# Mutating a minibinder against a Christensenella glyoxalase family protein

The target was a glyoxalase family protein from Christensenella.

Target sequence: MKINHAHHIAVNTMEIERAVEFYRDILGFREVRRADMGPCTLVYMEISENMYMELFDLRGGTEDGQTAENRRGLRHIAFDVDDVRAWDAFLREKGVPFVQELSEMPQIGKRAILVSDPDGVVVELCESL

Starting binder sequence: KKKLYLTPEENKKFDKLVAEAFKKNGNDLKKFKKALKKAAKDNDISDYYVRAYFRRYLRKLLR

Predicted structure:
Amino acid sequence: MKINHAHHIAVNTMEIERAVEFYRDILGFREVRRADMGPCTLVYMEISENMYMELFDLRGGTEDGQTAENRRGLRHIAFDVDDVRAWDAFLREKGVPFVQELSEMPQIGKRAILVSDPDGVVVELCESL
Amino acid sequence: KKKLYLTPEENKKFDKLVAEAFKKNGNDLKKFKKALKKAAKDNDISDYYVRAYFRRYLRKLLR
């Protein structure tokens, strides 16, 4: 038996259209489906072939759902990009707040920036050195 | 209603307010976060930036 590939990342949001603006309109993910599930709305976006982002609109959830630096659990999500410096300039022009400035980490062969989505999810954009 | 995204110029102005808040309160993270929230509120800046700047600051302290 095997795991075939990573299928999706699910993120809770208190304001679905703000999250959609960030992931679809700013990051460029392709919205492929919306479904009203009754107590929540789901938005599915294709990040890349066979990899999706799933947004859950909780309609009044709490504001404390992001990962924490010093707490157990998920720390952040990361996406491989073609040109981190180009993304850095673009996201700054859009006013997206940065959690970590552009840095190079030769020990792990990576260049990255970290930004925050509107719900406090830390999103890394990285490329190989 | 507060706009969500700041311009680069507005961001630079808020960066200065954040630096001032840290200079006054950097030895007490609860006071620092409270000062950030007040600075954002006084300038009609979304809590989006408060959460992001506070997180950025924590990452520097934890390195």
């Amino acid at each position: 038996m095997k795991i075939n590939h990573a299928h999706h990342i699910a993120v809770n949001t208190m304001e679905i259209e703000r999250a959609v603006e960030f992931y679809r309109d700013i990051l460029g993910f392709r919205e492929v489906r919306r479904a009203d599930m009754g107590p929540c709305t789901l938005v599915y976006m294709e990040i890349s072939e066979n990899m999706y982002m799933e947004l859950f609109d909780l309609r009044g959830g709490t504001e404390d759902g992001q990962t924490a630096e010093n707490r157990r659990g998920l720390r952040h999500i990361a996406f491989d990009v073609d040109d981190v410096r180009a993304w850095d300039a673009f996201l700054r022009e859009k006013g997206v707040p940065f959690v970590q400035e552009l840095s190079e980490m030769p020990q792990i062969g990576k260049r990255a920036i970290l930004v925050s989505d509107p719900d406090g999810v830390v999103v890394e954009l990285c490329e190989s050195l | 209603k507060k706009k969500l995204y700041l311009t680069p110029e507005e961001n630079k102005k808020f960066d200065k307010l954040v630096a001032e808040a840290f200079k006054k309160n950097g030895n007490d993270l609860k006071k620092f976060k409270k000062a950030l929230k007040k600075a954002a509120k006084d300038n009609d800046i979304s809590d989006y930036y408060v959460r992001a700047y506070f997180r950025r600051y924590l990452r520097k302290l934890l390195r």

All structures and binding effects described here were computed, and none was measured.

## L4A and L58F

In the starting binder, the loop residue Leu4 lay against target Arg18 and Pro118, while Leu58 in helix 3 grazed target Glu69. Modeling suggested that, with L4A and L58F, the binder lost affinity. The mutant could not be placed reliably, leaving the responsible mutation unclear.

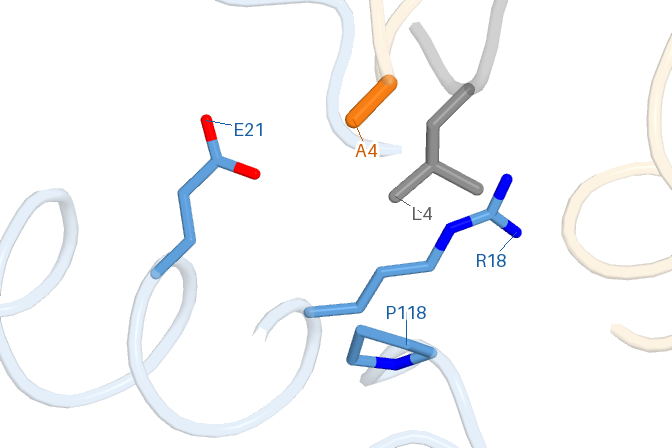
L4A near target Arg18, Glu21 and Pro118, with the old side chain gray, the new one orange and target residues blue. These views use one predicted model apiece and draw its polar contacts as dashes; the text counts only contacts that most of the models share.

## Y48W, F54R and L62Q

In helix 3, Tyr48 contacted target Pro97 and Ser116 through Pro118, hydrogen-bonding to the Ser116 backbone. Binder Phe54 had no lasting partner, and Leu62 touched target Glu69 and Asn70. The triple mutant was predicted to perform worse than the starting design. No dependable binding mode emerged to explain why.

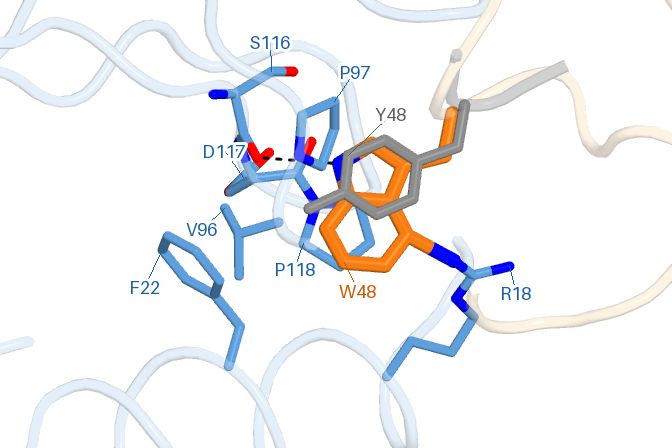
Y48W among target Pro97, Ser116 and Pro118.

## R51V, R59A and L62V

These helix 3 mutations replaced Arg51, hydrogen-bonded to the target's Pro118 backbone; Arg59, paired with target Glu69 and Gln100; and Leu62, beside target Asn70. Of the two designs, the better predicted binder was the starting one. The mutant's placement was uncertain, but its aliphatic side chains could not have reproduced the arginines' polar bonds.

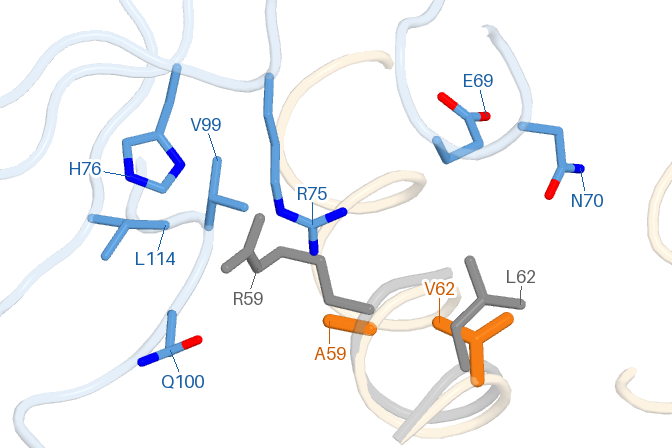
R59A and L62V near target Glu69, Asn70 and Gln100.

## F54R and L62Q

The unengaged Phe54 and Leu62, which touched target Glu69 and Asn70, were mutated again, now with binder Tyr48 retained. Incorporating F54R and L62Q was predicted to boost affinity, and both were carried forward.

Gln62 hydrogen-bonded to target Asn70, suggesting that an amide suited this polar loop, while Arg54 found no regular partner. Binder Arg51 gained contact with target Gly120, and binder Arg56 bonded to the target's Phe98 backbone. Comparison with the earlier mutant containing this pair showed that Y48W was unfavorable in this background.

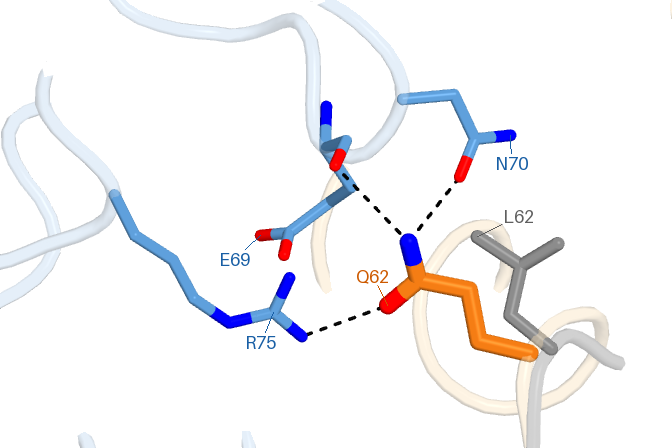
L62Q beside target Glu69, Asn70 and Arg75.

## A52L

Ala52, in helix 3, rested against target Pro97. In the model, A52L greatly weakened the interface. No well-defined complex remained, probably because a space that fitted a methyl group could not admit leucine without displacing the helix.

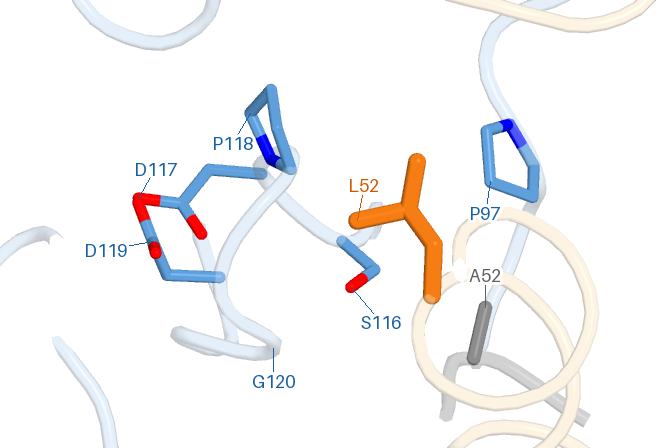
A52L overlaid on the earlier design's pose, near target Pro97 and Ser116.

## A52V and R55N

Ala52 touched target Pro97, while Arg55, a turn along the helix, contacted target Glu69, Val99 and Val122 and bonded to the Thr67 backbone. Put simply, A52V with R55N was expected to make the binder stick far less tightly. The mutant had no clear docking position. Crowding by the branched valine was plausible, though asparagine may also have contributed.

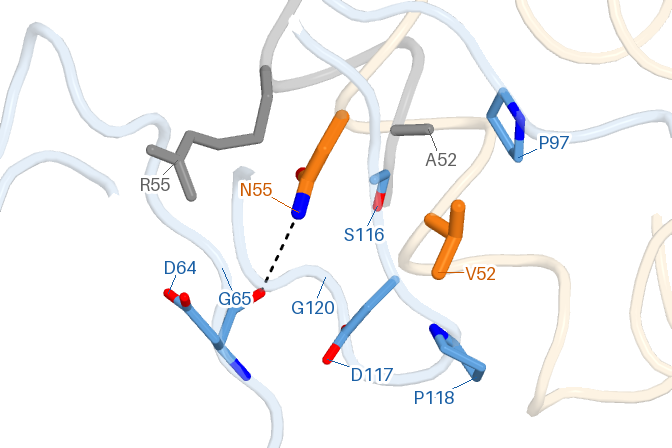
A52V and R55N near target Pro97, Pro118 and Gly120.

## N11F, R51F and R56G

Asn11 in helix 1 brushed target Gly95 and Val96. Binder Arg51 engaged target Pro118 and Gly120, and binder Arg56 held target Phe98, Val99 and Glu101. Modeling suggested that the three mutations cost much of the affinity. The geometry was unresolved, but losing the arginines' hydrogen bonds and salt bridge could have mattered, as could glycine's tendency to loosen helices.

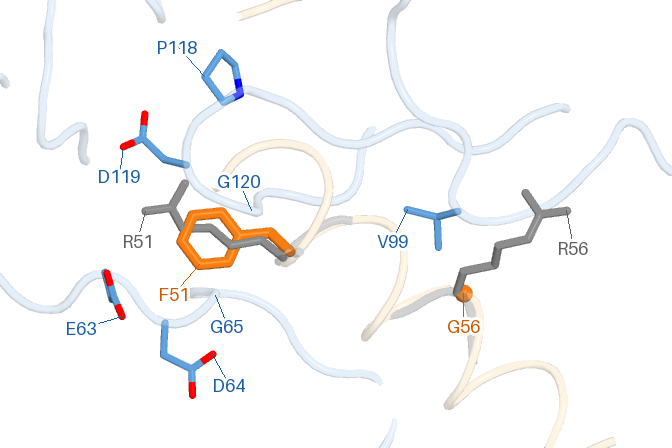
R51F and R56G near target Val99, Pro118 and Gly120.

## L4E and S46D

Both mutations lay in binder loops, where Leu4 touched target Arg18 and Ser46 had no persistent contact. The mutant was predicted to perform better than the best design so far, and replaced it.

Asp46 formed a salt bridge with target Arg18, which also gained a hydrogen bond to the binder's Glu4 backbone and contact with binder Tyr48. Negative charge around this arginine probably outweighed any repulsion between binder Glu4 and target Glu21, although neither mutation was tested alone.

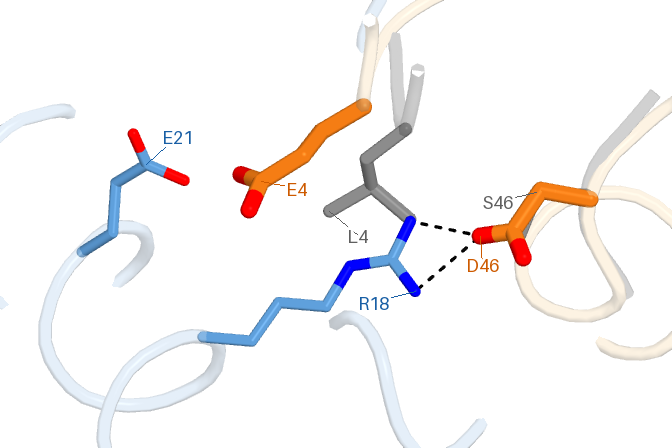
L4E and S46D beside target Arg18 and Glu21.

## N11F and Y48E

Asn11 now hydrogen-bonded to the target's Gly95 backbone, and Tyr48 sat among target Arg18, Pro97 and Ser116 through Pro118. Between this mutant and the best design so far, the latter was by far the better predicted binder. No convincing complex was found. Glutamate would have replaced an aromatic surface with a charge near target Asp117, a likely penalty whatever N11F contributed.

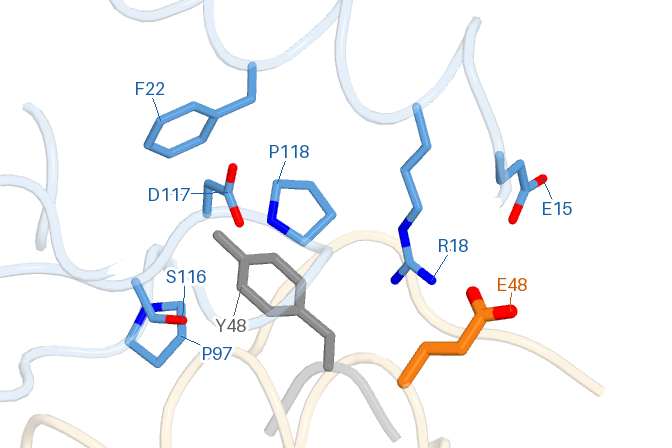
Y48E superimposed on the earlier design's pose, near target Arg18, Pro97 and Asp117.

## K2Y and Y48A

Lys2, in the binder's opening loop, made no sustained contact, whereas Tyr48 lay against target Pro97 and Pro118. Incorporating K2Y and Y48A sharply reduced the computed affinity. The binder's position became uncertain, most plausibly because alanine left those proline rings uncovered.

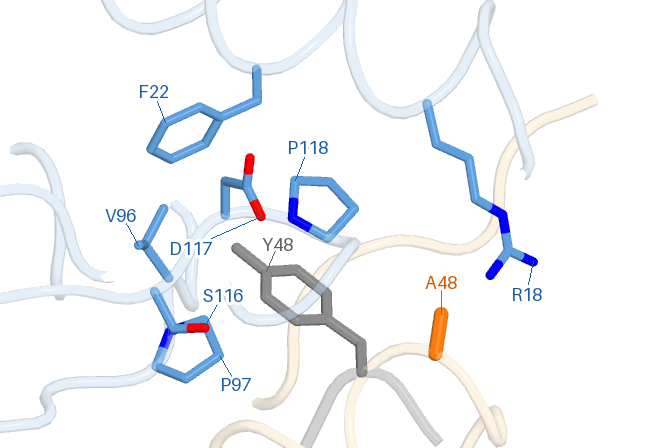
Y48A among target Phe22, Pro97 and Pro118.

## R56Y and Q62E

Arg56 formed a salt bridge with target Glu101, touched Val99 and bonded to the Phe98 backbone; binder Gln62 lay against target Glu69 and Asn70. The model indicated that R56Y and Q62E severely weakened the interface.

Tyr56 contacted target Val99 through Glu101 and hydrogen-bonded to Glu101, while binder Glu62 formed a salt bridge with target Arg75. These apparently did not repay the lost arginine bonds. Binder Asn11 and Arg55 also lost their bonds to target Gly95 and Glu69, respectively.

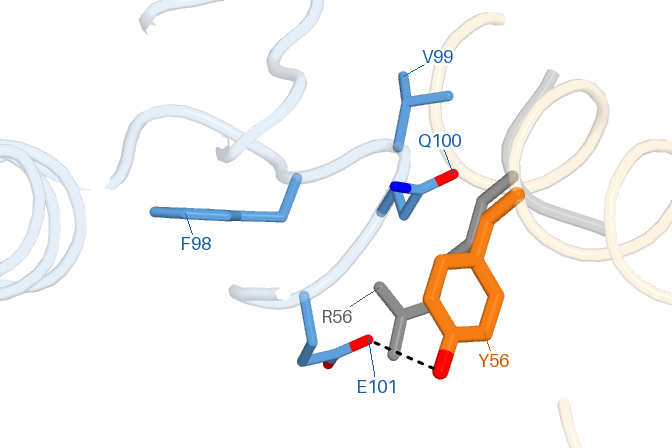
R56Y beside target Phe98, Val99, Gln100 and Glu101.

## K33R, Y48E and R55K

Lys33 in helix 2 had no stable partner, Tyr48 covered the target's Pro97 and Pro118, and Arg55 formed a salt bridge with target Glu69. In short, the mutations were predicted to make the binder hold on much less tightly. Its orientation was undetermined, but the recurrence of Y48E again pointed to the missing aromatic ring.

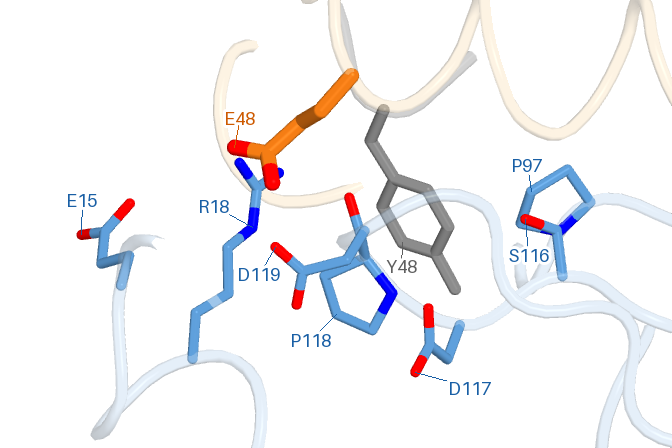
Y48E laid onto the earlier design's pose, near target Pro97, Asp117 and Asp119.

## A52L, R54H and R56M

Binder Ala52 met target Pro97, while binder Arg54 and Arg56 formed salt bridges with target Asp64 and Glu101, respectively. Modeling suggested a large loss of affinity upon mutating all three. No reliable arrangement emerged. A52L had been very damaging alone, so little could be inferred about its companions.

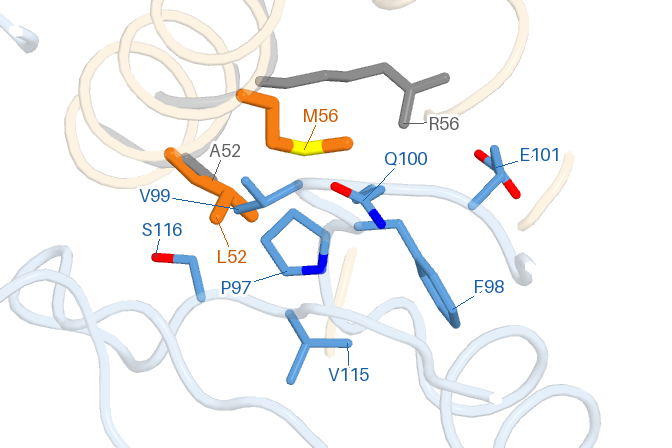
A52L and R56M overlaid on the earlier design's pose, near target Pro97, Val99 and Glu101.

## R55S

Besides pairing with target Glu69, Arg55 touched target Val99 and Val122 and bonded to the Gly120 backbone. The R55S form was predicted to outperform the best design so far, and was carried forward.

Ser55 hydrogen-bonded to target Glu69 and still touched Val99. Binder Arg59 gained contacts with target Arg75 and His76, and binder Arg54 with target Gly65, though binder Gln62 left target Asn70. The smaller side chain may have let the neighboring arginines settle against the target.

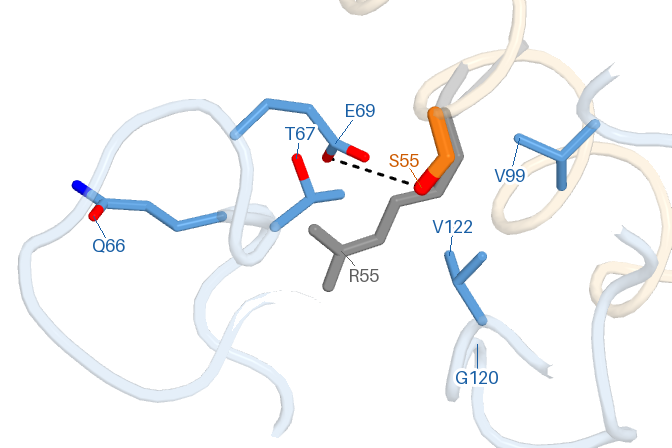
R55S among target Glu69, Val99, Gly120 and Val122.

## Y49I and R59S

Tyr49 in helix 3 touched target Pro97 and bonded to the Gly95 backbone. Binder Arg59 formed a salt bridge with target Glu69 and also engaged Arg75, His76 and Val122. Of the mutant and the best design so far, predictions strongly favored the latter. The mutant could not be positioned with certainty. Serine was probably too short for the arginine's network, and isoleucine may have fitted the proline less well than a ring.

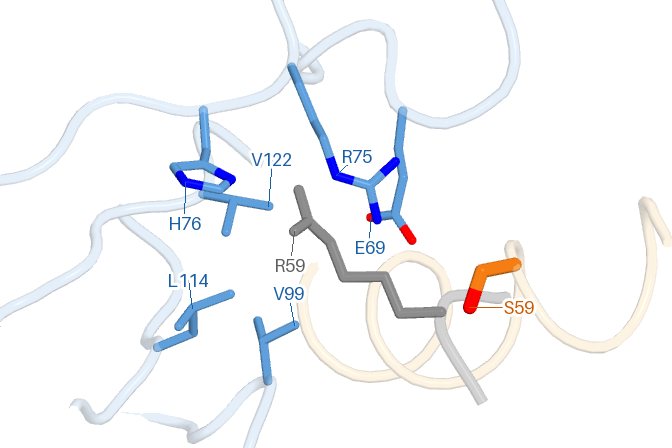
R59S near target Glu69, Arg75, His76 and Val122.

## K33T, Y48W and Y49F

Binder Lys33, Tyr48 and Tyr49 hydrogen-bonded to the target backbone at Gly65, Ser116 and Gly95, respectively, and both rings touched target Pro97. Incorporating the three mutations was predicted to raise affinity, and all were kept.

Trp48 left target Arg18 but reached Phe22 and Val96 and bonded to the backbones of Ser116 and Asp117. Binder Phe49 stayed on target Pro97 without the hydrogen bond, binder Thr33 had no lasting contact, and binder Tyr5 gained a bond to target Glu21. Since Y48W had earlier been unfavorable, its fit apparently depended on context, perhaps Y49F or the mutations acquired in between.

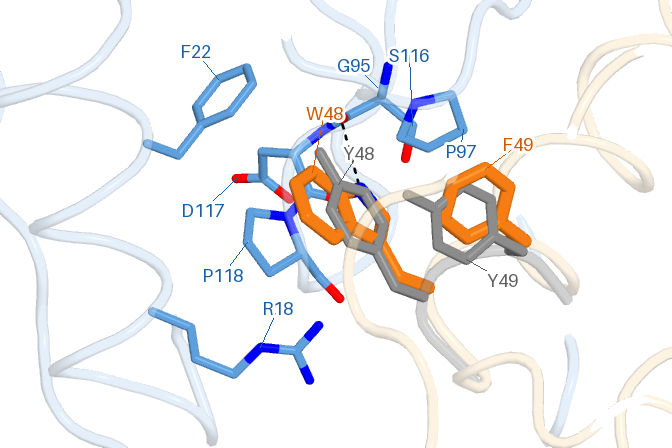
Y48W and Y49F among target Phe22, Gly95, Pro97 and Ser116.

## L6F, L29R and R56N

The loop residue Leu6 shared a backbone hydrogen bond with target Gly95, Leu29 in helix 2 skimmed target Asn70, and Arg56 held target Phe98, Val99 and Glu101. According to the model, these mutations greatly weakened the interface. No trustworthy structure resulted, but asparagine's lack of arginine's reach and charge offered one explanation.

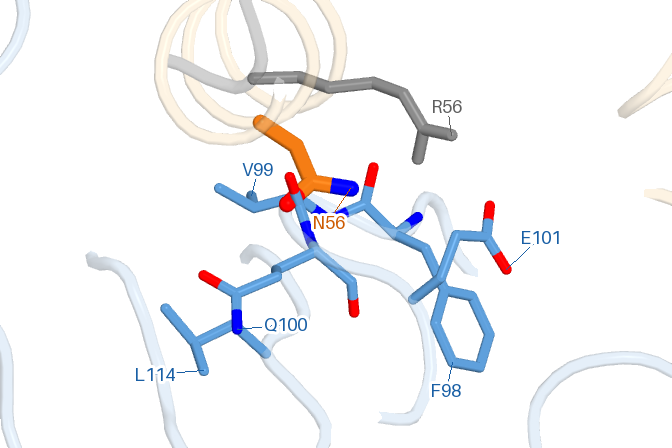
R56N superimposed on the earlier design's pose, near target Phe98, Val99 and Glu101.

## W48I and R54H

Trp48 spanned the target patch around Phe22, Pro97 and Pro118, while Arg54 hydrogen-bonded to target Gly65, Gln66 and Thr67. Put simply, W48I and R54H were predicted to make the binder stick far less tightly.

Ile48 touched only target Arg18, Pro97 and Pro118, without hydrogen bonds, and His54 scarcely reached target Thr67 and Asn70. Binder Tyr5 also lost target Glu21. Both replacements were probably too short to maintain the earlier contacts.

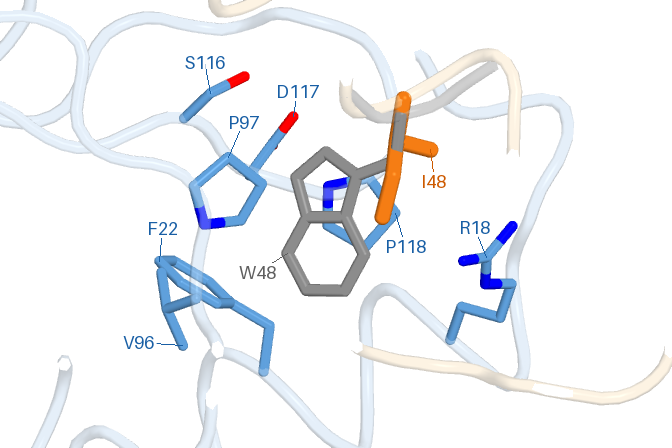
W48I among target Arg18, Phe22, Pro97 and Pro118.

## The design with L4E, K33T, S46D, Y48W, Y49F, F54R, R55S and L62Q

The best design overall carried these eight mutations and was predicted to bind far better than the starting one, with a confidently modeled interface.

Final sequence: KKKEYLTPEENKKFDKLVAEAFKKNGNDLKKFTKALKKAAKDNDIDDWFVRAYRSRYLRKLQR

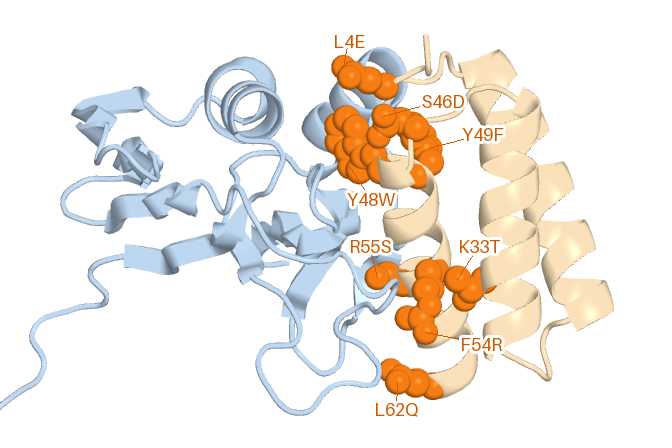
The final complex, with the target pale blue, the binder pale orange and side chains that differ from the start as orange spheres.

## What the target wanted from a binder

The predictions favored an interface carried by binder helix 3, with aromatic residues at 48 and 49 and a small alanine at 52 gathered around target Pro97. Tyrosine served at 48, as did tryptophan in a later background that included Phe49.

Around this core they favored long, positive binder side chains: Arg51 toward target Glu63 and the Pro118 backbone, Arg54 along target Gly65 through Thr67, Arg56 toward target Glu101, and Arg59 toward target Glu69. Binder position 55 did better with serine than arginine. Glutamine at 62 and acidic residues at 4 and 46, facing target Arg18, belonged to favored combinations.

The predictions argued against enlarging binder Ala52, placing a nonaromatic residue at 48, or replacing the arginines at 51, 56 and 59. Among these warnings, only A52L was tested alone; the rest were inferred from combined mutations.